Fitting a nanobody to the helical surface of a DUF721 protein

A helical surface that mixes nonpolar side chains with acids and bases poses a double problem: a binder must shield the nonpolar groups from water while leaving the neighboring charges either solvated or paired. The site studied here, on a DUF721 domain-containing protein from a Thermotogota bacterium, was of this kind. All structures were computed, and the effects on binding are predictions that no experiment has checked.

Target sequence: MRSLLTIGEVFRELARRDRFYEKLLVMSIGKKWEEIVGKPVAERSWIDDFSNGVLYVVTDDPVWHEELTFMSRHIIDRVNRMLGETLVNKIVIRRVKRWKNTTPRV

Starting nanobody: QVQLQESGGGLVQSGGSLRLSCAASRNLFDSYLAGWYRQAPGNQRELVASIWFDGITDYVDSVKGRFTISRDIAENTVYLQMNSLNPEDTAVYYCKGHGVEGGRPRVYWGKGTQVTVSS

Computed backbone of the complex, before any changes:
Amino acid sequence: MRSLLTIGEVFRELARRDRFYEKLLVMSIGKKWEEIVGKPVAERSWIDDFSNGVLYVVTDDPVWHEELTFMSRHIIDRVNRMLGETLVNKIVIRRVKRWKNTTPRV
Amino acid sequence: QVQLQESGGGLVQSGGSLRLSCAASRNLFDSYLAGWYRQAPGNQRELVASIWFDGITDYVDSVKGRFTISRDIAENTVYLQMNSLNPEDTAVYYCKGHGVEGGRPRVYWGKGTQVTVSS
């Protein structure tokens, strides 16, 4: 005897698997980030999110922001190589400030 | 003061070989990536070959199988072996490295070396 899934049940299962998969990718890339970019870069940057093929990376350093942006295609290639499949299509590098209450303020 | 010095460029006939060297005054080739870039007249500078801090190499498709990037970390030097050269390889070739200076990242470029391939 076969059981049939409704169209709605199929869509809900696919959406649940997609969200779980995206969470796994964020964790997997995050754990390997130092291996991907090296210790100096990884000390000043982190994986923020992954959604719809876009990897979001944050850094607090303007030099690494510029260098990571410039080398985005190659970083994508390294990430995909370490993942074993082509899952990241675009990388977005955002810069954040960490100094909210301690300014060199003069 | 940190410097990058390219050498090994020149004029060569089609089908020939050249080996480029890029020497640094200190270690610039094991913290992120090192690379060889080229720029032909009227074109944008493009990455040709890269070697990452962990030794993994990448190449642009047009040079795969003909060019080999390598490095000697102890000598602070990165190399590009160029075989089976053709006129489309004619360009100024630049070396790039990365360092950390006083806790701050820095990018370093060489001055470039001309490679000319005659038909």
């Amino acid at each position: 005897m076969r059981s049939l899934l409704t169209i709605g049940e199929v869509f809900r299962e696919l959406a649940r698997r997609d969200r779980f998969y995206e969470k796994l990718l964020v964790m997997s890339i995050g754990k390997k980030w130092e291996e991907i970019v090296g210790k100096p870069v990884a000390e000043r940057s982190w994986i923020d999110d992954f959604s719809n093929g876009v990897l979001y990376v944050v850094t607090d350093d303007p030099v690494w922001h510029e260098e990571l942006t410039f080398m985005s295609r190659h970083i994508i290639d390294r990430v995909n190589r370490m993942l074993g499949e082509t899952l990241v299509n675009k990388i977005v590098i955002r810069r954040v400030k960490r100094w909210k209450n301690t300014t060199p303020r003069v | 003061q940190v410097q990058l010095q390219e050498s090994g460029g020149g004029l060569v006939q089609s089908g020939g070989s050249l080996r480029l060297s890029c020497a640094a005054s200190r270690n610039l080739f094991d913290s992120y990536l090192a690379g060889w870039y080229r720029q032909a007249p009227g074109n944008q500078r493009e990455l040709v070959a890269s070697i990452w801090f962990d030794g993994i190499t990448d190449y642009v498709d047009s040079v795969k199988g003909r060019f080999t990037i390598s490095r000697d970390i102890a000598e602070n030097t990165v190399y590009l072996q160029m075989n089976s050269l053709n006129p489309e390889d004619t360009a100024v070739y630049y070396c790039k490295g990365h360092g950390v200076e006083g806790g701050r990242p820095r990018v370093y470029w060489g001055k470039g070396t001309q490679v000319t391939v005659s038909s």

Residues were numbered sequentially along each chain, without an antibody numbering scheme. Each trial mutated the best design so far, called the incumbent, and was compared with it.

The first trial combined P105Q and V107S in CDR3, and the predicted effect was negative. Binder P105 had rested against target D61, V63 and W64, and binder V107 against target E67. The variant had no reliable bound pose. Both mutations made nonpolar side chains polar, but their effects could not be separated.

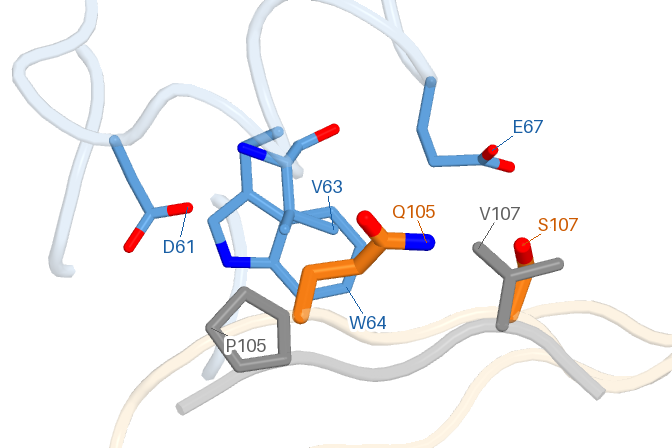
P105Q and V107S are overlaid on the earlier pose, with old side chains gray, new ones orange, and target D61, V63, W64 and E67 blue. Throughout, dashed lines are the polar contacts of just the one model drawn; the description keeps to bonds found in a majority of the models.

In the second trial, the CDR1 mutations S31D and L33F were predicted to diminish binding. Binder S31 had only grazed target V37 and P40, while binder L33 lay against target M71. A charge near nonpolar groups or an oversized ring could have been responsible, although the variant could not be placed confidently.

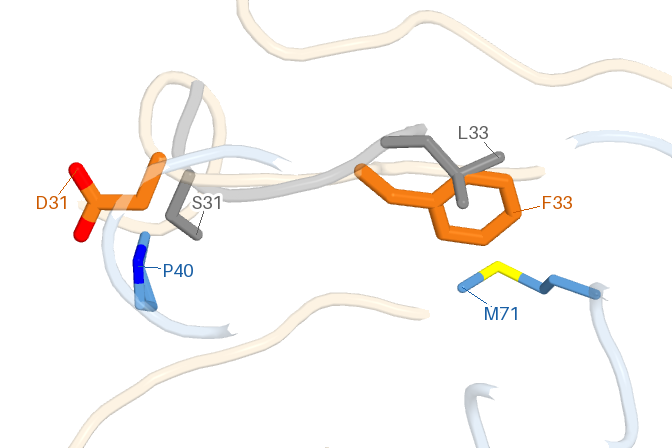
L33F and S31D are shown with target P40 and M71.

The third trial, S31F with P105L, was expected to hurt binding. It enlarged the binder side chains beside target V37 and P40 and over target V63 and W64, yet no dependable pose emerged. Extra hydrophobic bulk was apparently insufficient, even beside nonpolar partners.

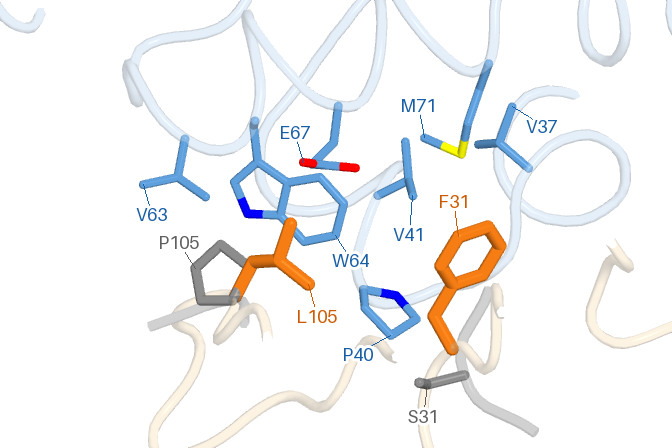
P105L and S31F are shown with target V37, P40, V41, V63, W64, E67 and M71.

For S31T and H98F, in the fourth trial, the predicted effect was negative. H98 in CDR3 had touched target E67 and formed a hydrogen bond with it. Phenylalanine retains a ring but cannot make that bond, a plausible cost that the uncertain pose left unconfirmed.

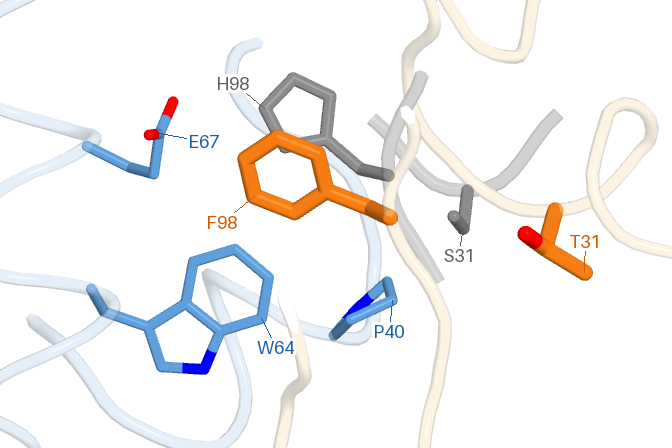
H98F and S31T appear with target P40, W64 and E67.

The fifth trial paired F53N with P105L and was predicted to diminish binding. F53 in CDR2 had covered target I36, V37 and G38, a nonpolar stretch for which a small amide was probably a poor match. However, binder P105 was also replaced, and the new contacts remained unresolved.

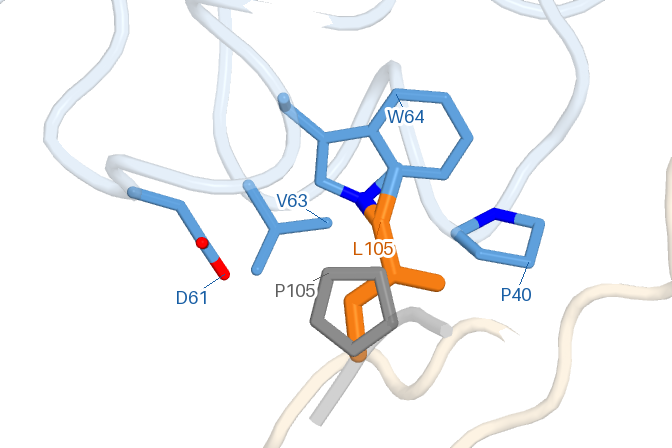
P105L is shown with target P40, D61, V63 and W64.

F53R and P105F, the sixth trial, were expected to hurt. One mutation put a charge where the binder had covered target I36 and V37, and the other put a large ring where proline had met target W64. No convincing pose was found. Because proline restricts the backbone, its loss may also have loosened CDR3.

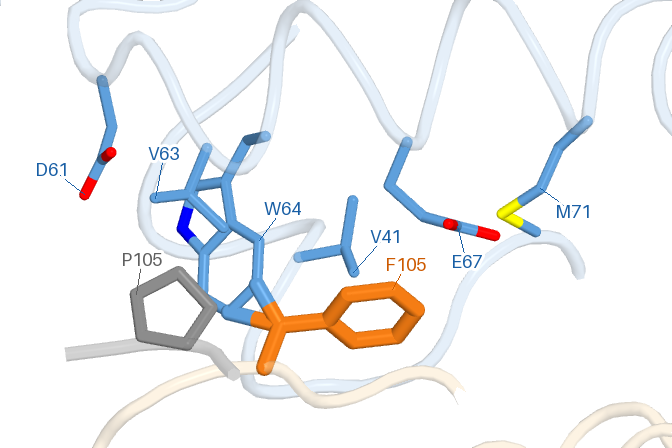
P105F appears with target V41, D61, V63, W64, E67 and M71.

The seventh trial introduced S31R and G103L, with a negative predicted effect. G103 in CDR3 had only brushed target R44, and binder S31 was similarly peripheral. With such marginal contacts beforehand and no secure pose afterward, the cause was unclear.

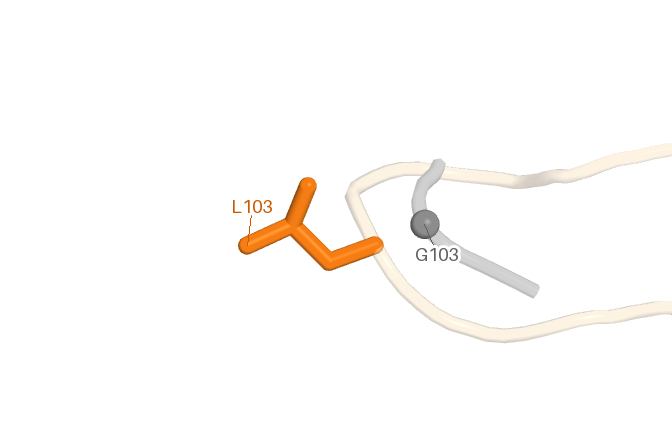
G103L is shown with no target residue near enough to draw.

In the eighth trial, W52T with G103Y was predicted to diminish binding, so the starting design remained the incumbent. W52 in CDR2 had lain against target H74 and R78, and threonine could hardly reproduce its broad aromatic face. That explanation was tentative, since binder G103 also changed and the variant's position was uncertain.

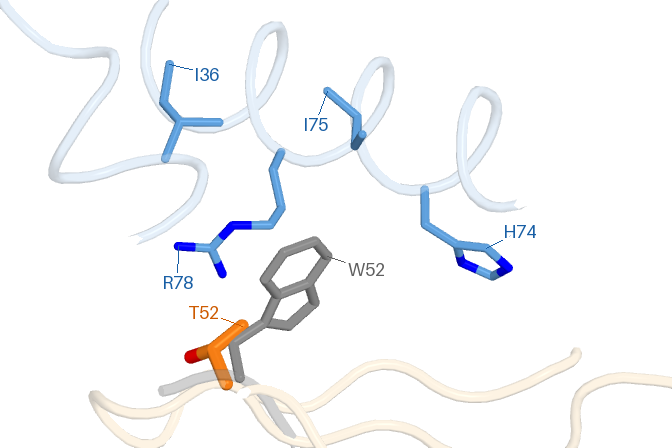
W52T is overlaid on the earlier pose with target I36, H74, I75 and R78.

The ninth trial combined D58E with V107S and was predicted to boost binding greatly. D58 in CDR2 had lacked a steady partner, whereas the longer glutamate formed a hydrogen bond with target H74, despite approaching the like charge of target D77. Binder S107 largely gave up the valine's contact with target E67.

Other contacts shifted as well. Binder Y32 gained packing against target P40 and E67 and a hydrogen bond to the latter. Target E67 lost its salt bridge with binder K96 and its packing with binder H98, and binder P105 left target D61. The gain may have come from the new bond to target H74, the rearrangement around target E67, or both. This variant became the incumbent, and both mutations were carried forward.

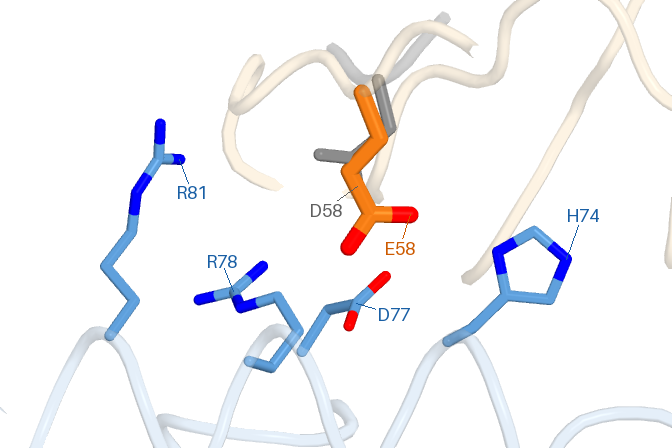
D58E is shown with target H74, D77, R78 and R81.

The tenth trial, F53Y with S107Y, had a negative predicted effect. Binder Y53 still covered target V37 and G38 and added hydrogen bonds to the backbone of target E34 and E35. Binder Y107 touched and hydrogen-bonded to target E67, and binder E58 gained packing against target H74. These added contacts did not explain the decline, although hydrogen bonds do not always repay the cost of removing polar groups from water.

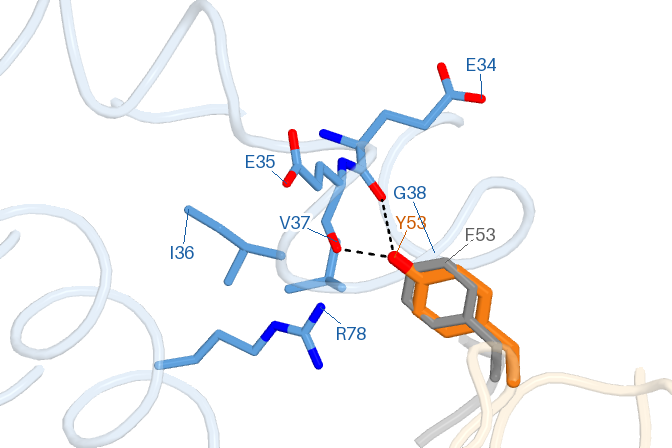
F53Y appears with target E34, E35, I36, V37, G38 and R78.

S50N and V100I were expected to hurt binding in the eleventh trial. In CDR2, N50 lost the serine's faint contact with target H74, while in CDR3, I100 met target P40 and W64 just as valine had. Binder W52 also lost a contact with target V37 that it had made in the incumbent. The larger side chains thus found no new partners and may have disturbed the existing fit.

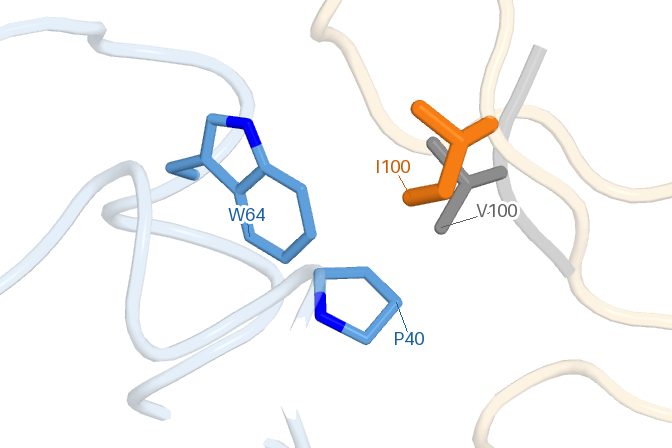
V100I is shown with target P40 and W64.

For the twelfth trial, W52M with F53A, the predicted effect was strongly negative. Binder W52 had spanned target V37, M71, H74 and R78, and binder F53 had covered target V37 and G38. With both rings gone, no reliable pose remained, which suggested that this aromatic pair helped anchor CDR2.

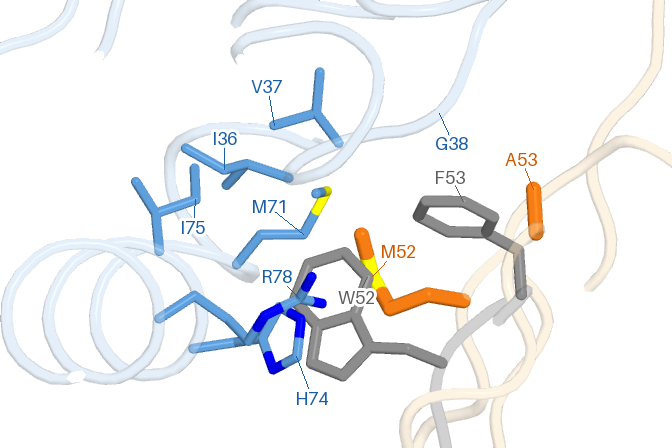
W52M and F53A appear with target I36, V37, G38, M71, H74, I75 and R78.

The thirteenth trial made S50G and T57I in CDR2 and was predicted to diminish binding sharply. The original side chains had merely skimmed target H74 and R81, respectively, so their contacts did not account for the size of the decline or the lack of a settled pose. An altered loop conformation was one possibility.

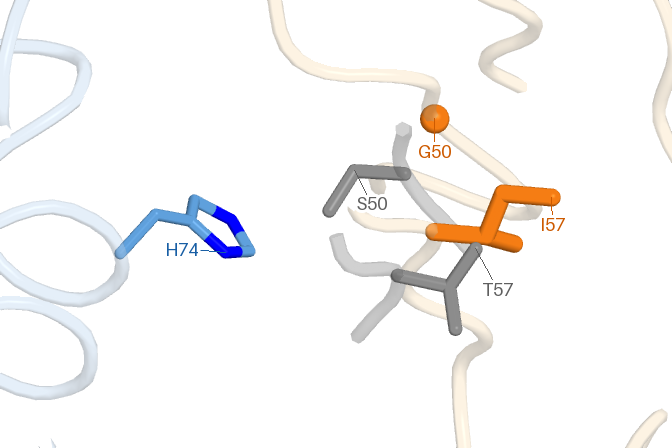
T57I and S50G are shown with target H74.

Y32F and G103W, in the fourteenth trial, were expected to hurt severely. Y32 in CDR1 had nestled among target P40, V41, W64, E67 and M71, with a hydrogen bond to that glutamate. The backbone of binder G103 had hydrogen-bonded to target R44 and W64. The variant could not be positioned reliably. Removing the tyrosine hydroxyl may have deprived target E67 of a partner, but this trial alone could not assign the loss.

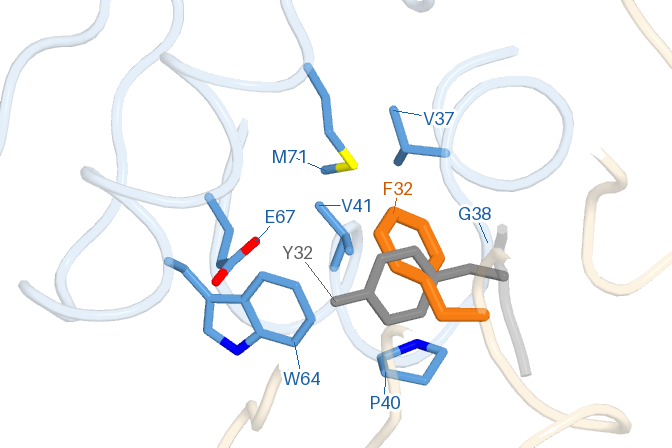
Y32F appears with target V37, G38, P40, V41, W64, E67 and M71.

The fifteenth trial paired I56V with G103W, and the predicted effect was positive. Binder W103 kept the backbone hydrogen bond to target W64 and, while losing the one to target R44, packed against target R44, D61 and P104. In CDR2, the shorter V56 retained little of the isoleucine's contact with target R78. The broad indole surface was the likelier source of the gain, though neither mutation was tested alone. Its tolerance here also pointed to Y32F as the liability in the preceding trial. Both mutations entered the new incumbent.

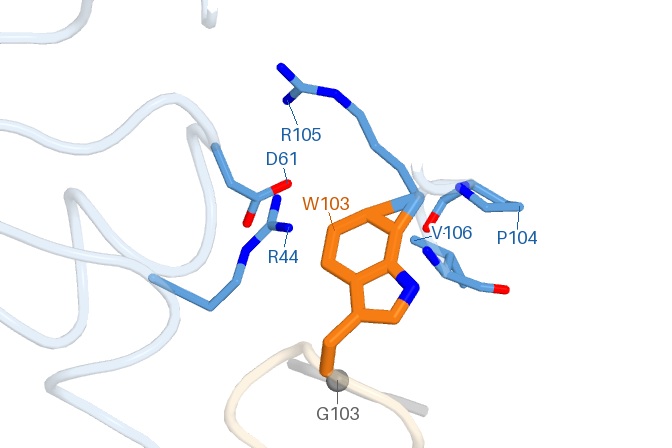
G103W is shown with target R44, D61, P104, R105 and V106.

In the sixteenth trial, V56I and P105Q were predicted to diminish binding greatly, and the nanobody adopted a different pose. Binder P105 had lain against target V63, W64 and E67. The glutamine instead touched target P40 and hydrogen-bonded to its backbone and to target W64, while binder I56 met target H74. Since an earlier incumbent had accommodated I56, loss of the proline was the more probable cause.

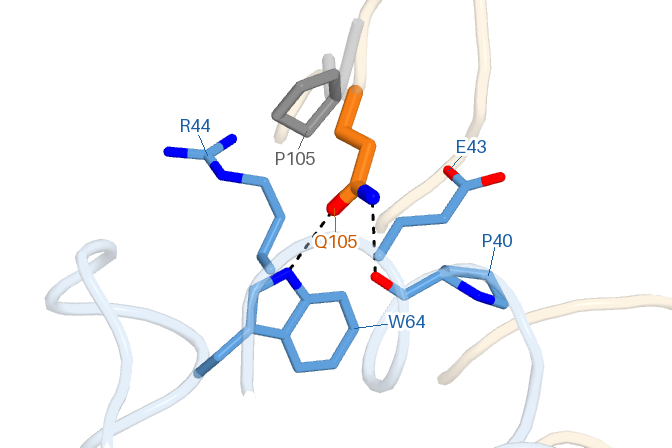
P105Q appears with target P40, E43, R44 and W64, with the old binder overlaid on the new pose.

The seventeenth trial, V56I with H98R, had a strongly negative predicted effect. Binder H98 had hydrogen-bonded to target E67 and rested against target F70, while binder V56 only grazed target R78. Arginine might seem suited to a glutamate, but no trustworthy pose resulted. Together with the H98F variant, this suggested a need for a compact, polar ring, although each was accompanied by another mutation.

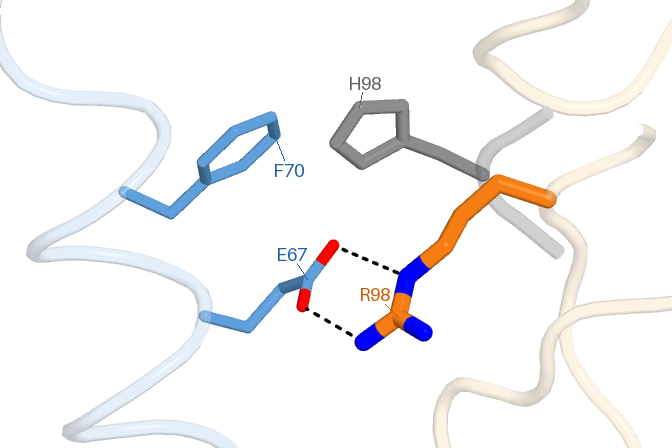
H98R is shown with target E67 and F70.

The best design overall carried I56V, D58E, G103W and V107S. Together these were predicted to boost binding greatly over the start, and the interface was modeled with moderate confidence.

Final nanobody: QVQLQESGGGLVQSGGSLRLSCAASRNLFDSYLAGWYRQAPGNQRELVASIWFDGVTEYVDSVKGRFTISRDIAENTVYLQMNSLNPEDTAVYYCKGHGVEGWRPRSYWGKGTQVTVSS

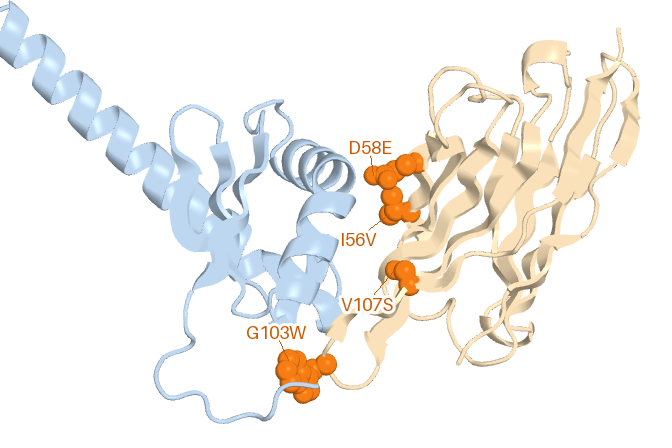
The whole final complex is shown with the target pale blue, the binder pale orange, and side chains that differ from the start as orange spheres.

The predictions favored a binder that covered the target with rings and supplied a few well-placed polar partners. Around target P40, W64 and E67, they favored binder Y32 and H98 as hydrogen-bonding rings, with compact V100 and rigid P105 alongside. In CDR2, they favored aromatic W52 and F53 over the surface around target V37, and a glutamate at position 58 long enough to reach target H74. Broad W103 and small S107 belonged to the preferred CDR3, although neither contribution was isolated. Binder L33, Y37, L47 and K96 added packing across target F70, M71 and H74, while binder D54 and R104 formed salt bridges with target R78 and D61, respectively.

Within the limits of paired mutations, the predictions argued against removing the CDR2 rings, replacing binder Y32, H98 or P105, or enlarging binder S31. They favored preserving that close fit over adding bulk or hydrogen bonds for their own sake.